Nanobody mutants against a tRNA-specific adenosine deaminase

The target was a tRNA-specific adenosine deaminase from Verrucomicrobiota.

Target sequence: MEAGAEDIRWMEAALEQARSAAEKGEVPVGALVVCGSRIVGQGGNSMELFRDALAHAEMQALREAQARIGDWRLEGCTLYVTKEPCPMCAGAALQTRISRIVYGLADPRFGAVESRWRLCEGTNRRVDVSGGLLAGESLALLQRFFTAVRRRKKSVASARAARYLGSRFYGG

Starting nanobody, numbered sequentially along the chain: QVQLQESGGGLVQAGGSLRLSCAASGNTIGVSPMGWYRQAPGKEREFVAAINFVGRTNYADSVKGRFTISRDNAKNTVYLQMNSLKPEDTAVYYCASLSSSYWGQGTQVTVSS

Folding the sequences together gives this model.
């Protein structure tokens, strides 16, 4: 299913969560779960704040959605995320039965739905996947964030992370 | 939509204690990261404490060991227990839902020497 005008609006909201994460010193990734034209979950990356490698934007959004709906099954919901989900988050989307994933910037190194892996294919449940939505905006935000990190820390780890365009898979 | 109401501020002598409360209306506190920030006159808002859904916490260095963030999911309320208060803790304290960037109205804490 291709992205439409409503998808653009939701991705803009996810980008706002990404900007908020950047302001708090986090890799700027934002996510929303939308069901029936309502946001039922949202979040930004919070790995540094909580010293928690599992604290990805998608994980927070999925947890909030489950609590709001009162069910672990998120059938009929769409996950919007500003950067292609990693294997953990793609697996979480599958486990919660998300029907559709819309992502922004592709991740050639750790993207788990189209780029490096295709974890949503070959299952007994169809998951519609669309990428590239507002990818330029996501890229610009990540580049700005990692340029600032390199200036402050001057470390090989920080430079390597910036080359991966904000990968969260190699920890924080 | 999330609405946050802080309470429990006031005037206290240095060395004293206060407990701030943040009552949330809505449905996110049990699974959402929540935090406290503060802003003194003429200064930028600064981080104080945060708590996530499993109870993992983080604190600003200036309050570590003196302040404790906690939550009561049944009451949909987040708390900040402030002990050993100092005049430099004087500020408006804001509760925040970190997943949605919502803020409360703030509660004034004034610590006299």
């Amino acid at each position: 299913m291709e992205a439409g005008a409503e998808d653009i609006r939701w991705m803009e909201a996810a980008l706002e969560q990404a900007r908020s994460a950047a302001e708090k010193g986090e890799v700027p990734v934002g996510a929303l779960v939308v069901c029936g034209s309502r946001i039922v979950g949202q979040g930004g990356n919070s790995m540094e704040l909580f010293r928690d490698a599992l604290a990805h934007a998608e994980m927070q959004a999925l947890r909030e959605a489950q609590a709001r709906i009162g069910d672990w099954r998120l059938e009929g919901c769409t996950l919007y995320v500003t950067k292609e989900p990693c294997p953990m988050c793609a697996g979480a989307a599958l486990q919660t039965r998300i029907s559709r994933i819309v992502y922004g910037l592709a991740d050639p190194r750790f993207g788990a739905v189209e780029s490096r892996w295709r974890l949503c294919e070959g299952t007994n449940r169809r998951v519609d996947v669309s990428g590239g939505l507002l990818a330029g905006e996501s890229l610009a935000l990540l580049q700005r964030f990692f340029t600032a990190v390199r200036r402050r820390k001057k470390s090989v780890a920080s430079a390597r992370a910036a080359r991966y365009l904000g990968s969260r898979f190699y920890g924080g | 939509q999330v609405q946050l109401q802080e309470s429990g501020g006031g005037l206290v002598q240095a060395g004293g204690s206060l407990r701030l409360s943040c009552a949330a209306s809505g449905n996110t506190i049990g699974v959402s990261p929540m935090g406290w920030y503060r802003q003194a006159p003429g200064k930028e808002r600064e981080f104080v404490a945060a708590i996530n859904f499993v109870g993992r916490t983080n604190y600003a260095d200036s309050v570590k060991g003196r302040f404790t963030i906690s939550r009561d999911n049944a009451k949909n309320t987040v708390y900040l227990q402030m002990n050993s208060l100092k005049p430099e803790d004087t500020a408006v304290y804001y509760c925040a839902s970190l997943s949605s960037s919502y803020w409360g109205q703030g509660t004034q804490v004034t610590v006299s020497s």

All structures were predictions, and the binding outcomes were computed from their interfaces rather than measured.

The first mutant, V31Y/S100N, was predicted to bind more tightly in no respect that offset its losses: overall it came out weaker than the starting design, which remained the current lead. In CDR1, Tyr31 kept the valine's backbone hydrogen bond to target Gln60 and its contacts with target Glu64 and Ala67. In CDR3, Asn100 lay against target Gln42 as the serine had. Binder Ser32, however, lost its hydrogen bond to target Glu64, a possible cause of the decline.

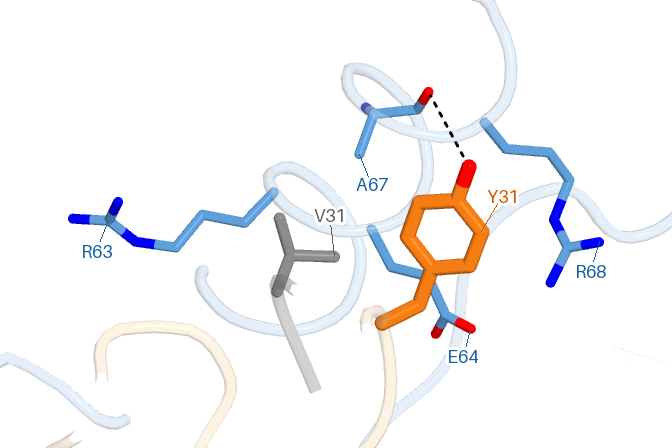
V31Y, with the old side chain in gray, the new one in orange, and target Arg63, Glu64, Ala67 and Arg68 in blue. In every panel, a dashed line is a polar contact in that particular model; some don't hold up in repeat predictions, and the text doesn't count them.

With R56G/S100P, predicted affinity fell sharply. Arg56 in CDR2 had rested on target Phe50, hydrogen-bonded to the backbone of target Arg51 and formed a salt bridge with target Asp52. The mutant could not be placed reliably on the target. Removing that versatile side chain was a plausible cause, although proline may also have distorted CDR3 beside target Gln42.

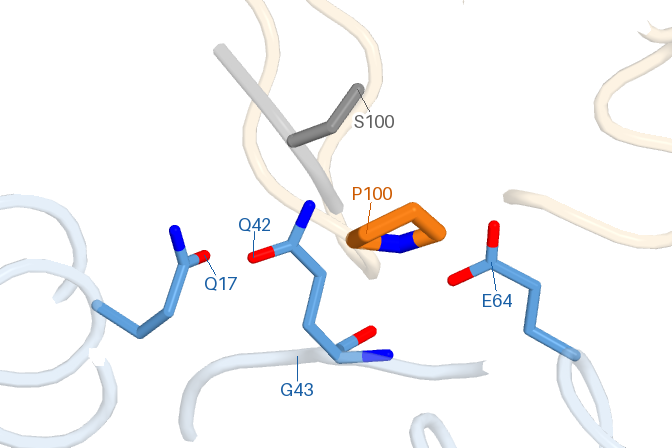
S100P with target Gln17, Gln42, Gly43 and Glu64.

V31A/S32L/P33D was predicted to bind more tightly and became the current lead. In CDR1, Ala31 gave up the backbone bond to target Gln60 and only grazed target Arg63 and Ala67. Leu32 packed against target Glu64 instead of hydrogen-bonding to it, while Asp33 kept the proline's contact with target Phe50 and added a hydrogen bond to Gln60. Elsewhere, binder Leu98 reached target Leu49 and Phe50, and binder Asn27 bonded to the backbone of target Ala67. Better burial of the hydrophobic pair may have outweighed the contacts lost by binder Ser100 and Ser101.

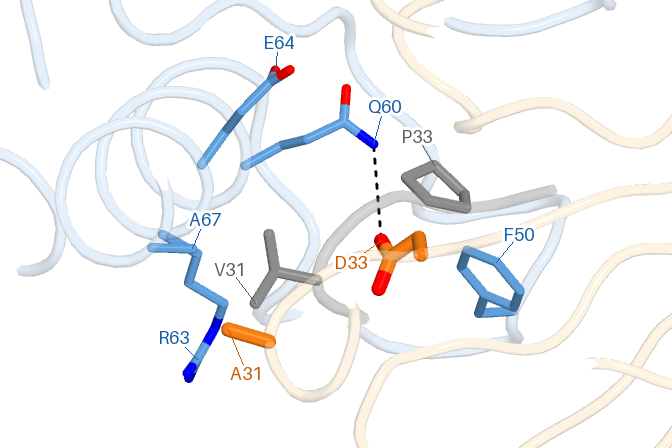
V31A and P33D with target Phe50, Gln60, Arg63, Glu64 and Ala67.

N52S/N58R lowered predicted affinity. In CDR2, Ser52 still touched target Phe50, and Arg58 kept the hydrogen bond to the backbone of target Leu49 while its packing shifted from Leu49 to Phe50. The new positive charge sat near target Arg51, however, and binder Arg56 and Thr57 both lost their hydrogen bonds to that residue, suggesting repulsion.

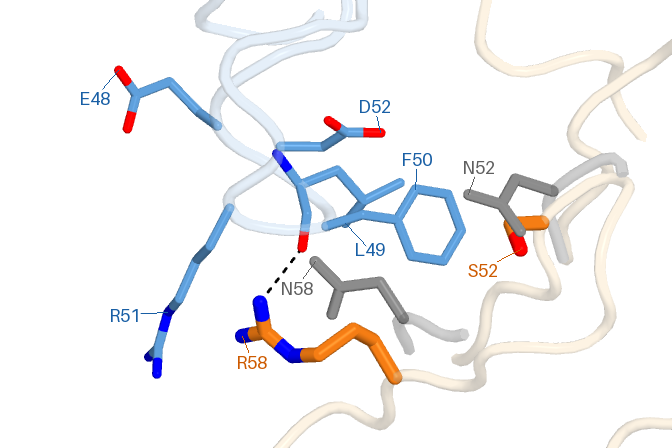
N58R and N52S with target Glu48, Leu49, Phe50, Arg51 and Asp52.

The mutant N52W/F53Y was predicted to bind far more weakly. In the current lead, binder Asn52 lay against target Phe50 and binder Phe53 against target Arg63. No dependable arrangement emerged for the mutant. Tryptophan may have been too bulky for the site, but its effect could not be separated from that of the added hydroxyl next door.

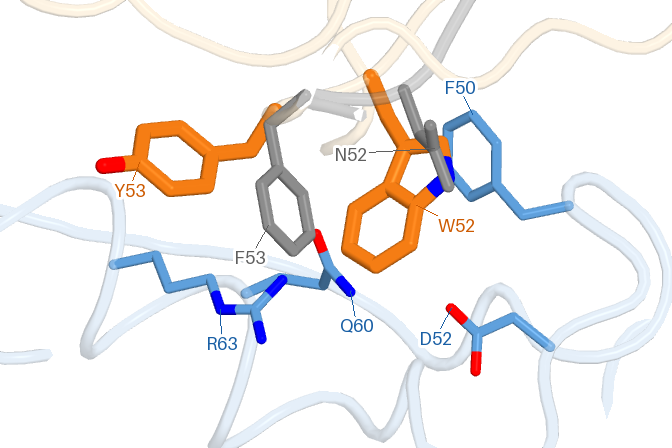
N52W and F53Y with target Phe50, Asp52, Gln60 and Arg63.

Predicted affinity dropped steeply with R56E/T57A. Binder Arg56 had contacted target Phe50 and the backbone of target Arg51, and binder Thr57 had bonded to Arg51 through its own backbone. The mutant's position was uncertain, but glutamate would have replaced a long, hydrogen-bond-donating side chain with a negative charge near target Asp52.

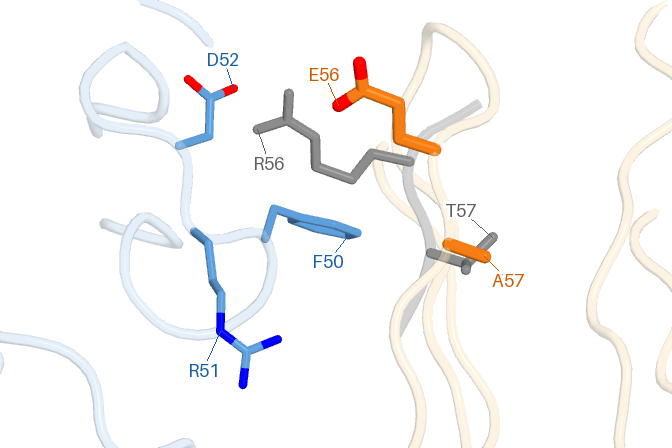
R56E and T57A with target Phe50, Arg51 and Asp52.

N52I/R56E was also predicted to bind much more weakly. Both mutations replaced polar CDR2 residues that had bordered target Phe50, and the complex could not be modelled with confidence. The same charge reversal had now fared badly with two different partners, which cast suspicion on it without isolating it.

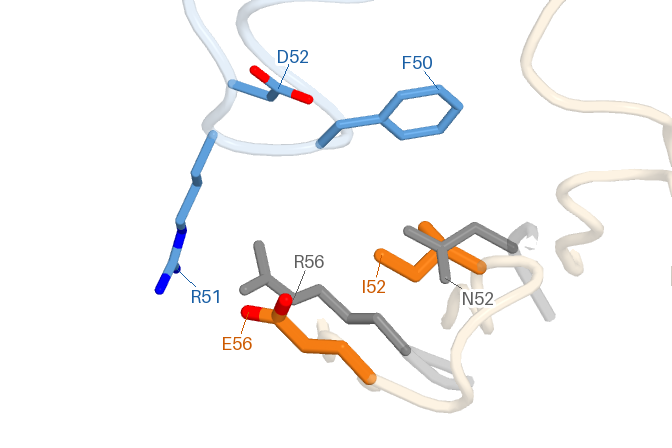
R56E and N52I with target Phe50, Arg51 and Asp52.

I29L/G30Y raised predicted affinity and was carried forward. Neither isoleucine nor leucine at CDR1 position 29 made a lasting contact, but Tyr30 settled against target Ala67, where glycine had offered nothing steady. A small helical alanine leaves room for a ring to lie over it, which may have helped. Binder Thr28 also reached Ala67 and binder Leu98 gained a backbone hydrogen bond to target Lys24, while binder Asn27 lost its bond to Ala67.

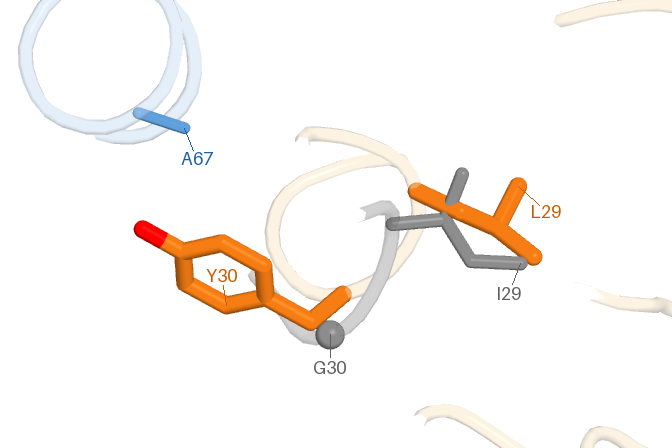
G30Y and I29L with target Ala67.

For A31L/N52Y/S99I, predicted affinity fell far below that of the new lead. Binder Ala31 and Ser99 had made backbone hydrogen bonds to target Gln60 and Gln17, respectively, with Ser99 also touching target Gln42 and binder Asn52 touching target Phe50. Enlarging a residue in all three loops may have crowded the interface, though no trustworthy placement was available to show it.

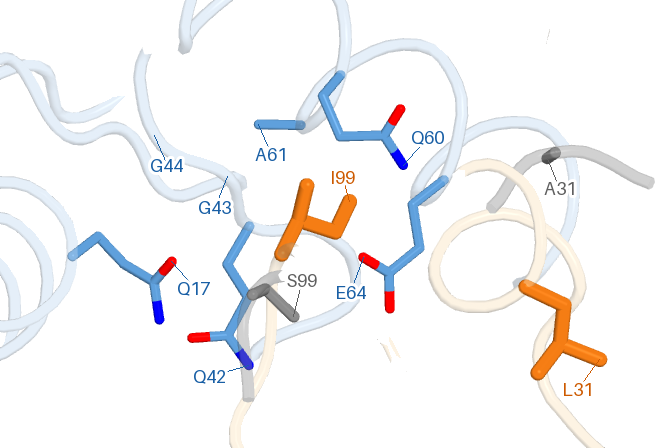
S99I and A31L, overlaid on the earlier design's pose, with target Gln17, Gln42, Gly43, Gly44, Gln60, Ala61 and Glu64.

L32F/N58R was predicted to bind more weakly. Binder Phe32 met target Glu64 as the leucine had. Binder Arg58 kept its contacts with target Leu49 and added Phe50, but again approached target Arg51, whose backbone again lost the hydrogen bond from binder Arg56. CDR3 contacts rearranged and binder Ala50 left Leu49, so repulsion was a recurring explanation but not the only candidate.

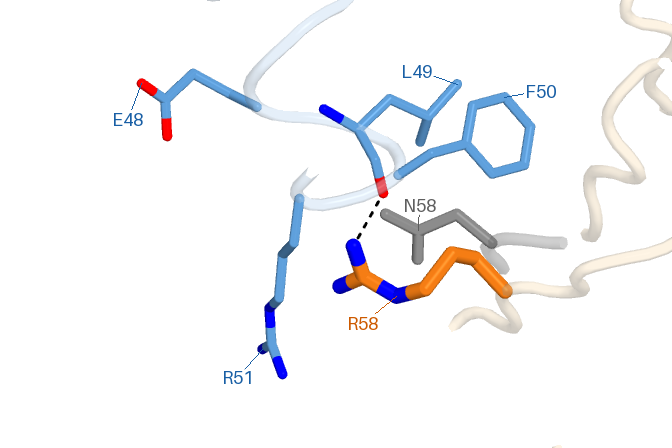
N58R with target Glu48, Leu49, Phe50 and Arg51.

With L32V/S101R, predicted affinity fell. The shorter Val32 still touched target Glu64, and Arg101 in CDR3 exchanged the serine's hydrogen bond to target Gln42 for a salt bridge with target Glu16. Binder Thr28 came away from target Ala67. The new charge pair apparently did not make up for the other changes.

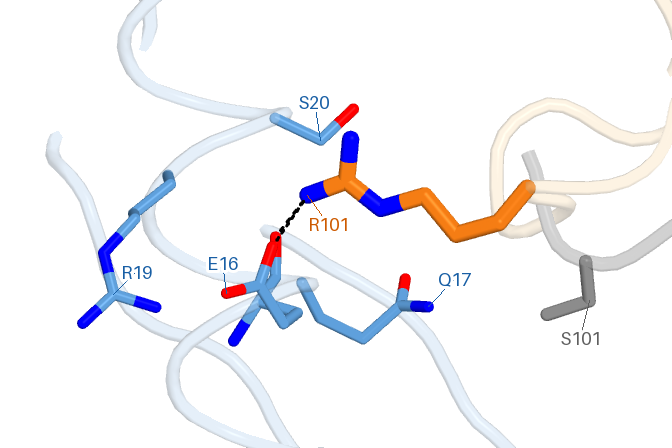
S101R, with the old binder overlaid on the new pose, beside target Glu16, Gln17, Arg19 and Ser20.

The mutant L32G/L98F/Y102F was predicted to bind far more weakly. Binder Leu32 had rested on target Glu64, binder Leu98 had engaged target Phe50 and Lys24, and binder Tyr102 had hydrogen-bonded to target Arg68. The mutations removed a side chain, enlarged another and deleted a hydroxyl. Any of these could have mattered, and the resulting binding geometry was unresolved.

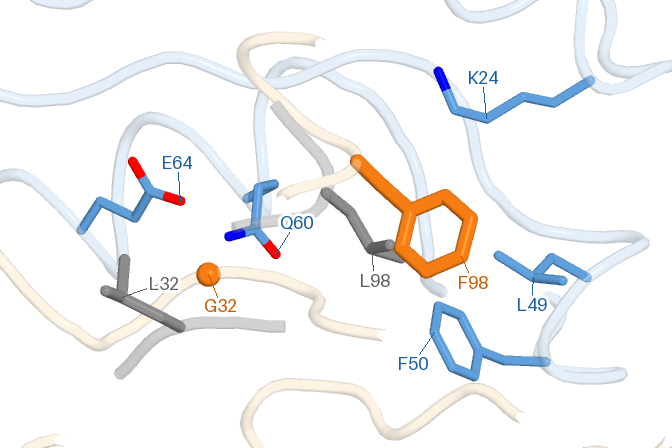
L98F and L32G with target Lys24, Leu49, Phe50, Gln60 and Glu64.

T28I/A50I/S99P brought a large fall in predicted affinity. Binder Ile28 still lay against target Ala67 and Arg68, and binder Ile50 against target Leu49 and Phe50. Pro99 touched target Gln17, Gln42 and Gly43 but lacked the serine's backbone hydrogen bond to Gln17. Binder Leu98 also lost its bond to target Lys24, and binder Asn58 its packing against Leu49. Proline, rigid and without a backbone NH, may have reshaped CDR3, though the isoleucines could have contributed.

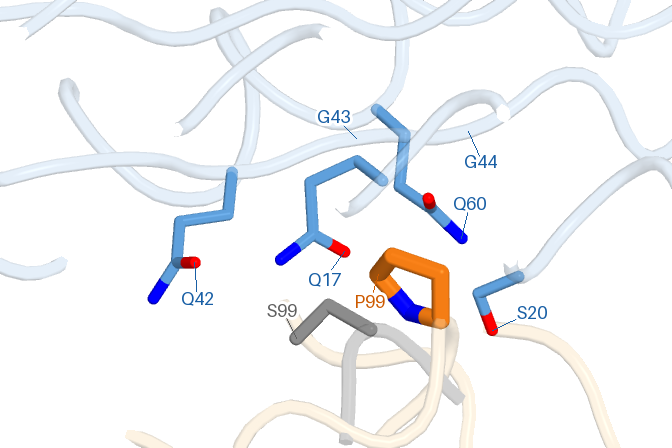
S99P with target Gln17, Ser20, Gln42, Gly43, Gly44 and Gln60.

Much weaker binding was predicted for A50F/L98Y. Binder Ala50 and Leu98 had both touched target Phe50, with Ala50 also meeting target Leu49. The mutant found no convincing fit, perhaps because two more aromatic rings were too much for a hydrophobic patch that was already closely surrounded.

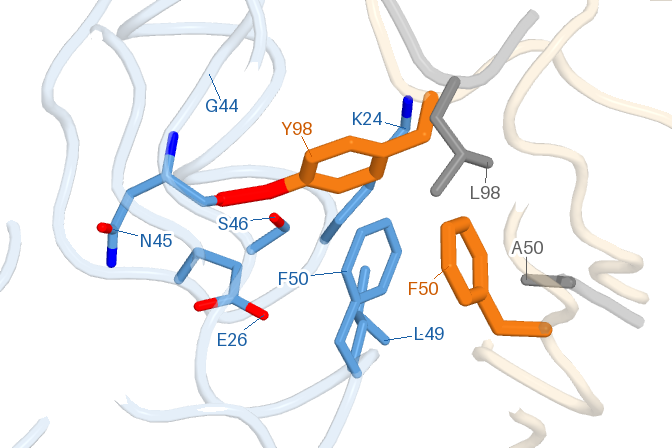
L98Y and A50F with target Lys24, Glu26, Gly44, Asn45, Ser46, Leu49 and Phe50.

V54D/T57N was predicted to bind more tightly and became the current lead. CDR2 position 54 made no consistent target contact as either valine or aspartate, and Asn57 preserved the threonine's backbone hydrogen bond to target Arg51. The only addition was packing between binder Arg56 and target Asp52, so the contacts explained little of the gain.

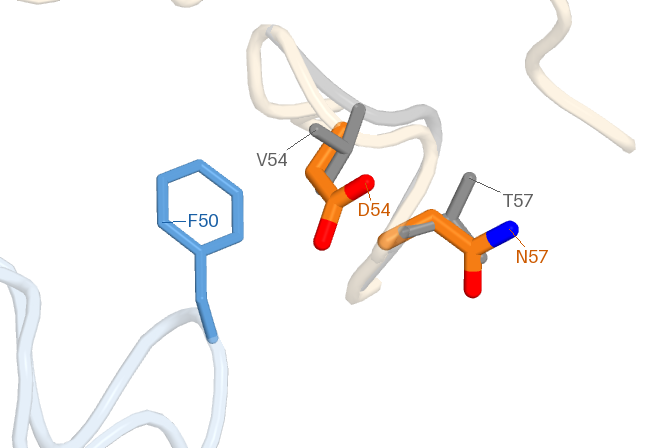
T57N and V54D with target Phe50.

With F53L/S101T, predicted affinity fell steeply. Binder Leu53 still touched target Arg63, and binder Thr101 kept the hydrogen bond to target Gln42 but not the serine's packing there. Binder Arg56 even gained a salt bridge with target Asp52. An aromatic ring may suit the positive group of Arg63 better than leucine does, but the contacts did not account for so large a loss.

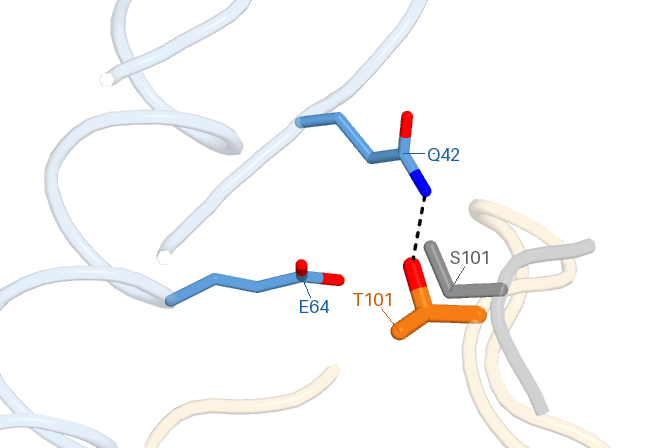
S101T with target Gln42 and Glu64.

The best design overall combined V31A/S32L/P33D, I29L/G30Y and V54D/T57N. It was predicted to bind far more tightly than the starting nanobody, and its interface was modelled with confidence.

Final sequence: QVQLQESGGGLVQAGGSLRLSCAASGNTLYALDMGWYRQAPGKEREFVAAINFDGRNNYADSVKGRFTISRDNAKNTVYLQMNSLKPEDTAVYYCASLSSSYWGQGTQVTVSS

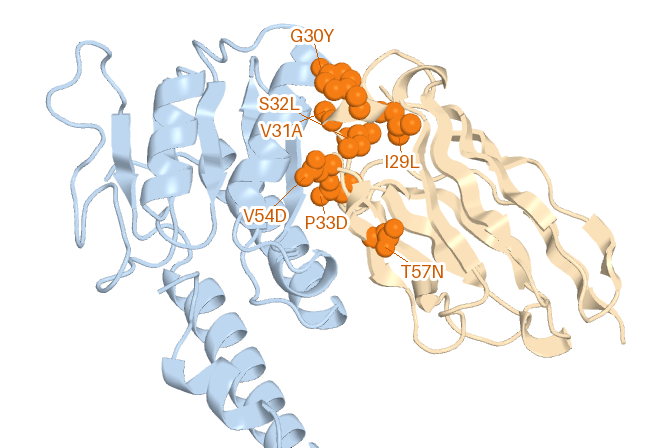
The final complex, with the target in pale blue, the binder in pale orange and side chains that differ from the start as orange spheres.

The predictions favored a binder that surrounded target Leu49 and Phe50 without crowding them, using framework Phe47 along with Asp33, a small Ala50, compact Asn52 and Asn58, and an aliphatic Leu98. Beside this patch they favored the long, positive Arg56 against target Arg51 and Asp52, supported by a backbone hydrogen bond from binder position 57. Along the target helix, the preferred pairs were binder Phe53 with Arg63, binder Leu32 with Glu64 and binder Tyr30 with Ala67, alongside a small Ala31. In CDR3, small polar Ser99 and Ser101 engaged target Gln17 and Gln42, and Tyr102 hydrogen-bonded to target Arg68.

The predictions disfavored bulky residues at binder positions 50 and 52, aromatics at 98, glycine or glutamate at 56, arginine at 58, and isoleucine or proline at 99. Every mutant carried several mutations, so these preferences remained inferences, best supported where a pattern recurred, as at positions 52, 56 and 58.